Antibody side chains at a helix and strand surface of S-adenosylmethionine decarboxylase proenzyme

The binder covers a patch of S-adenosylmethionine decarboxylase proenzyme made of a helix, a neighbouring strand and nearby loops, including the target's N-terminus. The binder is an antibody Fv, and each candidate carries one swap made on the current lead. All structures and outcomes here are computed rather than measured, with each predicted complex judged at its interface.

Target sequence: MKSLGRHIIAEFYDCNKEILDNVEAIEKSMKEAAYETGATLVNSSFHRFLPYGVSGVVVISESHLTIHTWPEYGYAAVDLFTCGDDVDPWKAFSYLKKILKSQRVHVVEHLRGKYDEIGIPENSPHKMEV

Starting design: VH: QVQLQESGPGLVKPSETLSLTCTVSGFSLKNPKVHWVRQAPGKGLEWLGVILGPDFDLYNTPFTSRLTISVDTSKNQFSLKLSSVTAADTAVYYCARQDDLALEHWGQGTLVTVSS VL: EIVLTQSPDFQSVTPKEKVTITCRASQSVYDYLHWYQQKPDQSPKLLIKHASELESGIPSRFSGSGSGTDFTLTINSLEAEDAATYYCQQGYLVSRTFGQGTKLEIK

The predicted pose of the binder on its target:
């Protein structure tokens, strides 16, 4: 099946609670995870919530990687959207599993922008820039 | 031209560790996407686990304490180890390669019997 | 965990008849549902992926339909070589599950 992108949605359970509440550590870890995929970092934004938690996004040349943490439950919601075949999302999730010290991960993969649903011929480029 | 072939001991004693290999060709081991599935005699298919990247593996919940899946890139081999086996672990074991989210390519399977 | 329940468990069928097998998921799997055929002493073989996409080399008498929780595999004029066990499998979670299987036998 041909599609514009892959959207990988991961649940990270039993994470280290102190790391999940540390905006500087989360920002550093997410940028490194993006680097591990082989993608080029474009921009990022991270926000600390009260009383707990971090939300953030890393924009890469092929799309993005996002996180939202609930330190009080040891849980992080992570997703990676990529349009390219040269981005390896599993390196990002492997790195984050290690850094967050997560003991259990659930993962879903969605195909986004299916060609037949949006009317793209199968031989078109994955991404067009103007 | 994706090919997978399982090999294993045939017979394993109860309480011991079952060890299997899956020898592969026709795809990059950087993106392994190899699943293990078993089938007890006369029963249905049971998914055991997957290795999606060299350091990213997931297991079926009942097996998380006994099962290890790994890849040896120098040998083009995936390994399955199942510890503390019982007669309930007697099955044909398959390795299969994921493509397009489906299990496109399967090995021939290898029977492992757990018996004294 | 996503449980897949197939119906029927087994069926005795006559060649040339239309055969329908159903698969119900305990929660939505969108269209990430795949069908496999397994003949005696053989490995499973992918028939249909993503609910309705016929795999290359599979006869056109096989078709699939459905989305969400309810899926159907249809054999539109059964051949003798179609006697086999059929499994659905969800590919939505990385942690896959299979249905319990449907065995077709020739009358």
């Amino acid at each position: 099946m041909k599609s514009l992108g892959r959207h990988i949605i991961a649940e990270f359970y039993d994470c280290n609670k102190e790391i999940l509440d540390n905006v500087e550590a989360i920002e550093k870890s997410m940028k490194e995870a993006a680097y591990e995929t082989g993608a080029t970092l474009v921009n990022s934004s991270f926000h600390r919530f009260l009383p707990y938690g971090v939300s953030g996004v890393v924009v890469i040349s092929e799309s993005h990687l996002t996180i939202h943490t609930w330190p009080e439950y040891g849980y992080a919601a992570v997703d990676l959207f990529t349009c390219g075949d040269d981005v390896d999302p599993w390196k990002a999730f492997s790195y984050l599993k290690k850094i967050l010290k997560s003991q259990r991960v659930h993962v879903v993969e969605h195909l986004r922008g299916k060609y037949d649903e949006i009317g793209i011929p199968e031989n078109s480029p994955h991404k067009m820039e103007v | 031209q994706v090919q997978l072939q399982e090999s294993g001991p045939g017979l394993v004693k109860p309480s011991e560790t079952l060890s299997l290999t899956c020898t592969v060709s026709g795809f990059s081991l950087k993106n392994p996407k190899v699943h293990w599935v078993r089938q007890a005699p006369g029963k249905g298919l049971e998914w055991l686990g997957v290795i999606l990247g060299p350091d990213f593996d997931l297991y079926n919940t009942p097996f998380t304490s006994r099962l290890t899946i790994s890849v040896d890139t120098s040998k083009n081999q995936f390994s399955l180890k199942l510890s503390s086996v019982t007669a309930a672990d007697t099955a044909v074991y398959y390795c299969a390669r994921q493509d397009d989210l489906a299990l496109e390519h399967w090995g021939q399977g290898t029977l492992v019997t757990v018996s004294s | 965990e996503i449980v897949l329940t197939q119906s029927p468990d087994f069926q005795s069928v006559t060649p040339k008849e239309k055969v329908t097998i159903t698969c119900r998921a305990s929660q939505s799997v969108y269209d990430y549902l795949h069908w496999y055929q397994q003949k005696p002493d053989q490995s499973p073989k992918l028939l249909i992926k993503h609910a309705s996409e016929l795999e290359s080399g599979i006869p056109s008498r096989f078709s699939g339909s459905g989305s969400g929780t309810d899926f159907t595999l249809t054999i539109n004029s059964l051949e003798a070589e179609d006697a086999a066990t059929y499994y659905c499998q969800q590919g939505y979670l990385v942690s896959r599950t299979f249905g319990q299987g449907t065995k077709l036998e020739i009358k």

The prefixes H: and L: mark the binder's heavy and light chains, and residues without a prefix belong to the target. Numbering is sequential along each chain.

1. H:Phe56Ile is predicted to destabilize the complex severely. In the starting design, H:Phe56 of CDR-H2 rests against Trp90, Phe93 and Ser94 on the helix and Val107 on the strand. With isoleucine the binder cannot be placed reliably, so there are no new contacts to interpret. A short, branched side chain probably cannot cover the surface that the flat ring does. The starting design remains the current lead.

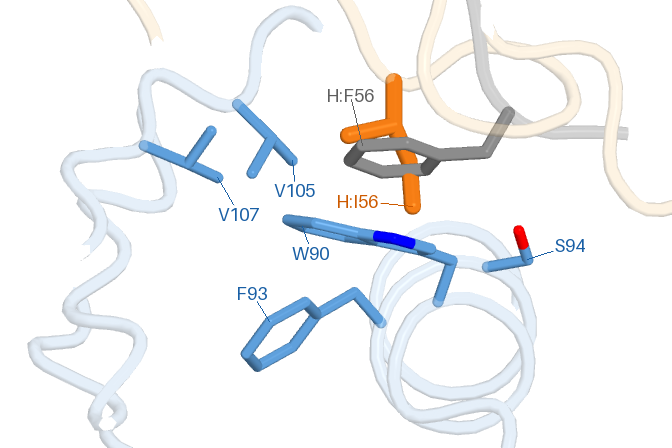
H:Phe56Ile beside Trp90, Phe93, Ser94 and Val107, with the old side chain in gray, the new one in orange and target residues in blue. Only one of the repeated predictions is pictured each time, with dashes for its possible hydrogen bonds; the text goes by what most predictions agree on, which may be fewer bonds.

2. With L:Tyr32Glu, predicted binding is much weaker. The CDR-L1 tyrosine lies against His110 and hydrogen bonds both to that residue and to the backbone of Leu111. Glutamate trades all of this for a salt bridge with Lys114, which already pairs with L:Asp31 in the current lead. An extra charge pair appears to be poor compensation for a ring that combines packing with hydrogen bonding, and the tyrosine stays.

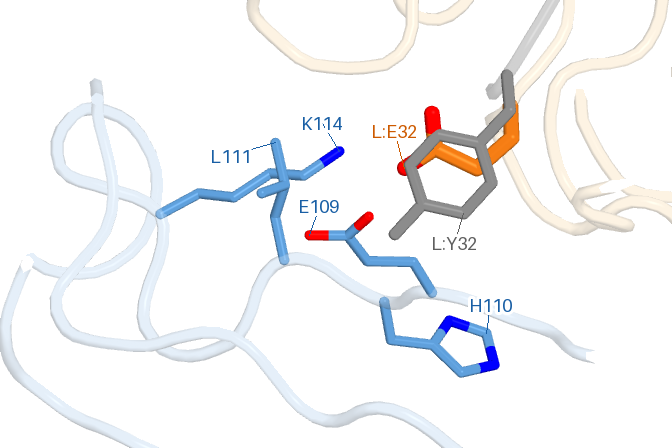
L:Tyr32Glu with target residues Glu109, His110, Leu111 and Lys114.

3. The candidate carrying L:Tyr92Ser ranks worse than the current lead. L:Tyr92, in CDR-L3, packs against Val108 and His110, whereas serine only grazes Val108 and Glu109. The likely cost is the loss of nonpolar contact along the strand, which a small polar side chain cannot supply. The swap is dropped.

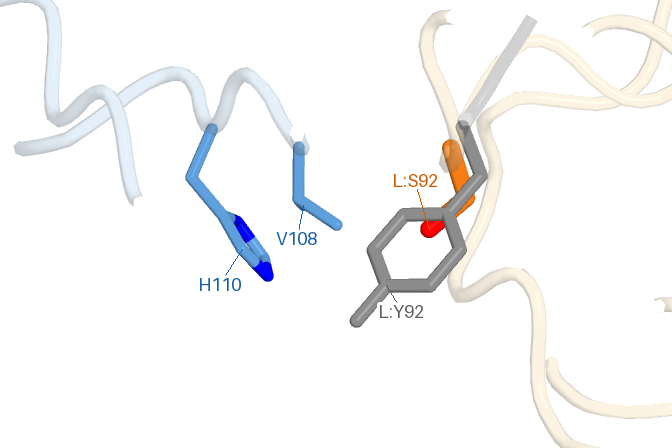
L:Tyr92Ser next to Val108 and His110 of the target.

4. H:Gly53Ile is predicted to stabilize the complex. Lacking a side chain, this CDR-H2 glycine makes only marginal contact with Trp90. Isoleucine reaches the helix and settles against Trp90 and Lys91. Both a tryptophan ring and the hydrocarbon stem of a lysine offer nonpolar surface, and burying it plausibly accounts for the gain. This candidate becomes the current lead.

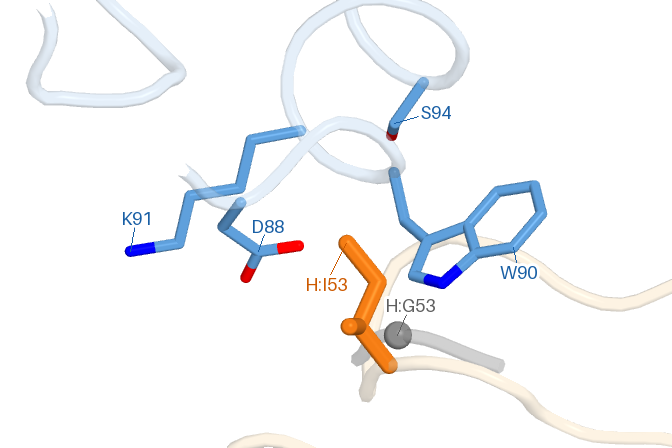
H:Gly53Ile with target residues Asp88, Trp90, Lys91 and Ser94.

5. H:Phe56Ile is tried again, now alongside H:Ile53, and predicted affinity falls sharply. The phenylalanine of the current lead still contacts Trp90, Phe93, Ser94 and Val107, and its replacement again leaves the binding arrangement uncertain. The added packing at H:Ile53 evidently does not make the ring dispensable, so H:Phe56 is kept.

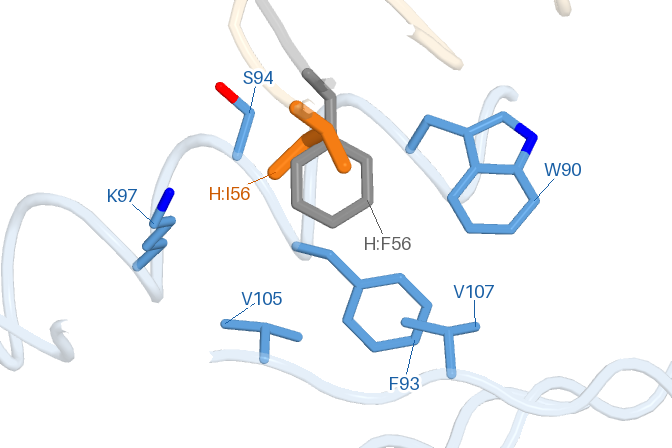
H:Phe56Ile among Trp90, Phe93, Ser94, Lys97, Val105 and Val107 of the target.

6. After L:Tyr92Leu, predicted binding is stronger. In the current lead, the tyrosine packs against Val108 while its backbone hydrogen bonds to the backbone of Glu109. Leucine does the same, so the contacts alone do not explain the gain. Taken with the serine result, it suggests that the site needs hydrophobic bulk but not an aromatic ring. L:Leu92 is carried forward.

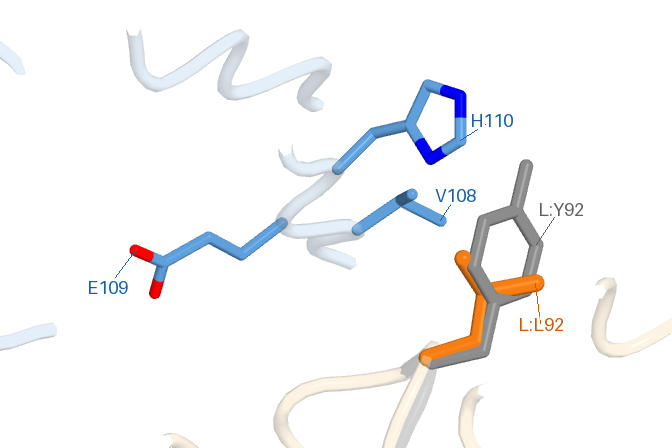
L:Tyr92Leu beside target residues Val108, Glu109 and His110.

7. H:Phe56Ser ranks far worse. Where phenylalanine sits against Trp90, Phe93 and Ser94, serine merely brushes Phe93. The surroundings shift too, as L:Val94 gains contact with Trp90 and H:Leu58 loses its packing against Val107. Since neither a small polar residue nor a branched hydrophobic one can stand in here, the size and shape of the ring seem to matter. The current lead is unchanged.

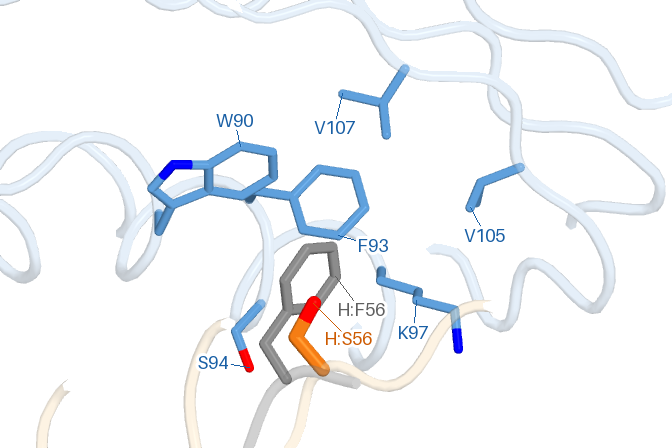
H:Phe56Ser with Trp90, Phe93, Ser94 and nearby target residues.

8. With H:Ile53Arg, predicted affinity falls. Arginine preserves the packing against Trp90 and Lys91 and adds a salt bridge to Asp88, while H:Asp55 gains a hydrogen bond to Ser94. It also brings a positive charge close to Lys91. That repulsion, together with the cost of stripping water from a charged group, may outweigh the new polar contacts. Isoleucine is retained.

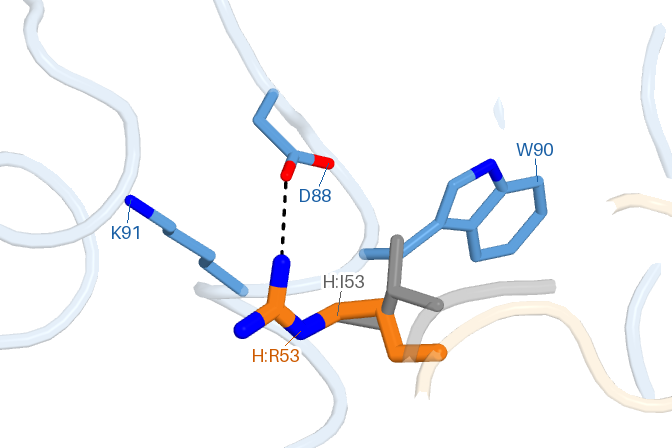
H:Ile53Arg beside Asp88, Trp90 and Lys91 of the target.

9. L:Leu93Ala raises predicted affinity. The CDR-L3 leucine leans on His106, whereas alanine only skims His106, Val107 and Val108. Elsewhere, H:Lys33 of CDR-H1 gains a hydrogen bond to the backbone of Glu129. Thinner local contact does not obviously explain an improvement, though a smaller side chain may let the loop sit more comfortably against the strand. This candidate takes over as the current lead.

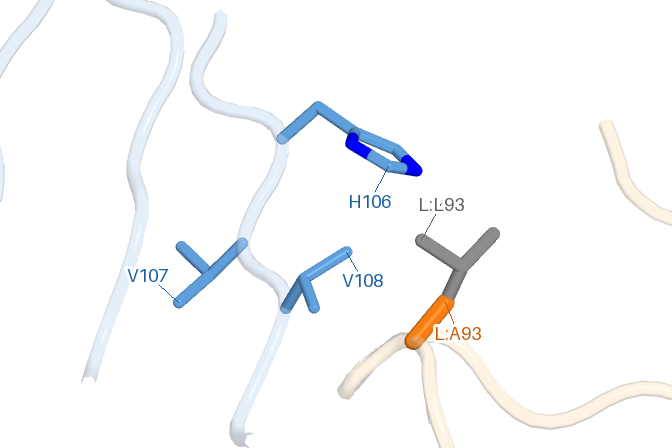
L:Leu93Ala with target residues His106, Val107 and Val108.

10. H:Leu58Ile leaves predicted binding about the same. At this CDR-H2 position, either side chain packs against Val107. The two have the same size and similar hydrophobicity, and the contact seems indifferent to where the side chain branches. The current lead keeps its leucine.

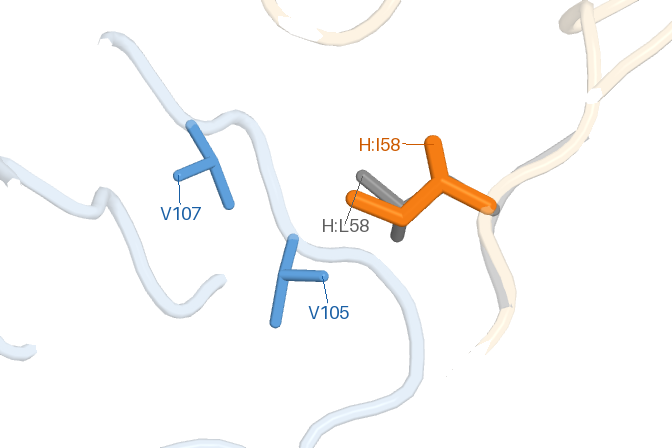
H:Leu58Ile next to Val105 and Val107 of the target.

11. The L:Glu53Phe candidate ranks roughly level with the current lead. The CDR-L2 glutamate hardly reaches Met1, while phenylalanine packs against it. Meanwhile, H:Lys33 loses its hydrogen bond to the Glu129 backbone and its contact with Val130, and H:Gln98 loses its hydrogen bond to the Val130 backbone. The gain at one end of the target chain may offset the losses at the other, or these terminal contacts may count for little. The swap is not adopted.

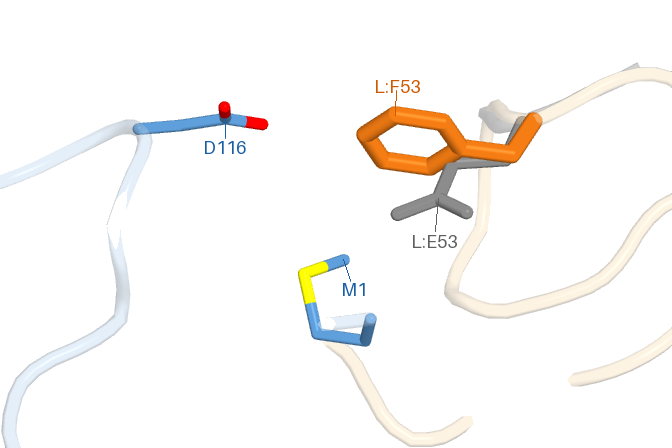
L:Glu53Phe with target residues Met1 and Asp116.

12. L:Tyr32Val is predicted to destabilize the complex. Tyrosine packs against His110 and Leu111 and hydrogen bonds to both, whereas valine makes no lasting contact with the target. L:Leu92 picks up contact with His110, and the bond from H:Lys33 to Glu129 disappears. Valine is presumably too short to reach the strand, and like glutamate it lacks the combination of ring and hydroxyl. L:Tyr32 stays.

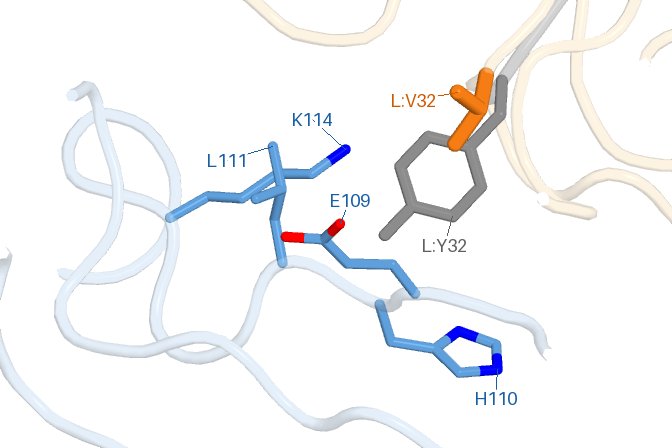
L:Tyr32Val beside Glu109, His110, Leu111 and Lys114 of the target.

13. H:Ile53Arg, repeated with L:Ala93 in place, again ranks worse. As before, arginine keeps the helix packing and pairs with Asp88 but lies near the like charge of Lys91, and H:Asp55 gains its bond to Ser94. This time the bond from H:Lys33 to Glu129 is lost as well. The same outcome in both backgrounds supports the inference that an uncharged hydrophobe suits this site better, and H:Ile53 remains.

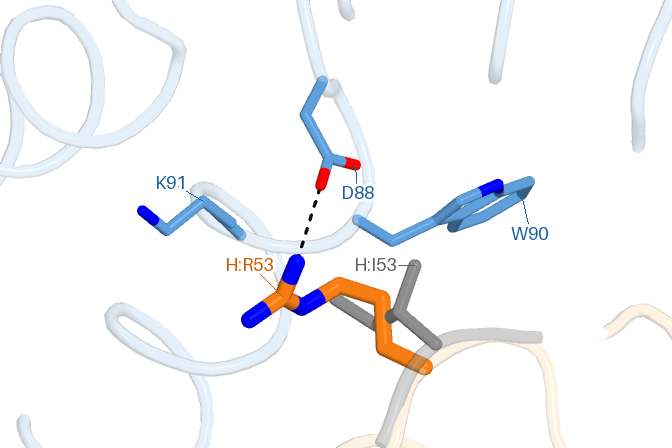
H:Ile53Arg with target residues Asp88, Trp90 and Lys91.

14. With H:Asp100Leu, predicted binding is weaker. The CDR-H3 aspartate lies against Met1 and hydrogen bonds to its backbone. Leucine keeps the packing, but its side chain cannot form that bond. The contacts of H:Lys33 and H:Gln98 with the target's C-terminal residues also vanish. Because they vanish in candidate 11 without a net penalty, the bond to Met1 is the likelier cause, although the effects are not separated here. The swap is dropped.

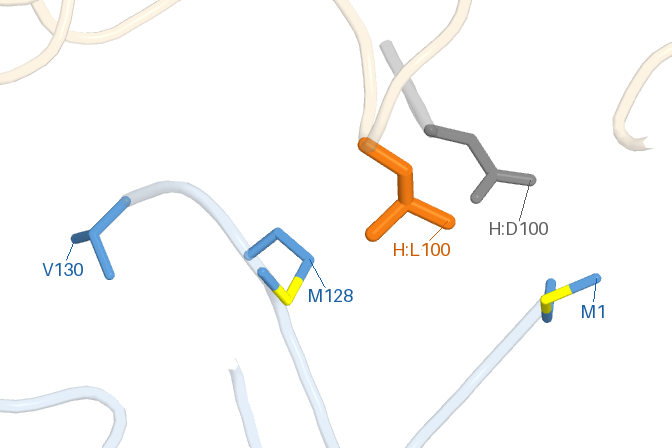
H:Asp100Leu beside Met1, Met128 and Val130 of the target.

The best design overall is candidate 9, which carries H:Gly53Ile + L:Tyr92Leu + L:Leu93Ala. It ranks far better than the starting design, and its interface is predicted with confidence.

Final design: VH: QVQLQESGPGLVKPSETLSLTCTVSGFSLKNPKVHWVRQAPGKGLEWLGVILIPDFDLYNTPFTSRLTISVDTSKNQFSLKLSSVTAADTAVYYCARQDDLALEHWGQGTLVTVSS VL: EIVLTQSPDFQSVTPKEKVTITCRASQSVYDYLHWYQQKPDQSPKLLIKHASELESGIPSRFSGSGSGTDFTLTINSLEAEDAATYYCQQGLAVSRTFGQGTKLEIK

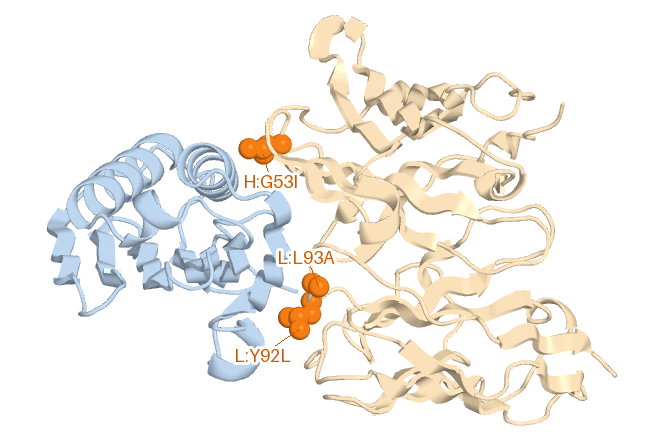
The whole final complex, with the target in pale blue, the binder in pale orange and the side chains that differ from the start as orange spheres.

On the target's helix, the predictions favor nonpolar packing from CDR-H2 around Trp90, with the aromatic ring of H:Phe56 and an uncharged hydrophobe such as H:Ile53. Along the strand they favor L:Tyr32 for packing and hydrogen bonding at His110 and Leu111, the aliphatic bulk of L:Leu92 against Val108, and a small neighbour in L:Ala93. At Met1, they prefer the hydrogen bond acceptor H:Asp100 to leucine. There is more freedom at H:58, where leucine and isoleucine fare alike, and at L:53, which tolerates glutamate or phenylalanine.

The predictions disfavor giving up the rings at H:56 and L:32, shrinking L:92 to serine, and placing a positive charge beside Lys91. They also caution against judging a swap by its new salt bridge alone, since the candidates that add one to Asp88 or Lys114 all rank worse.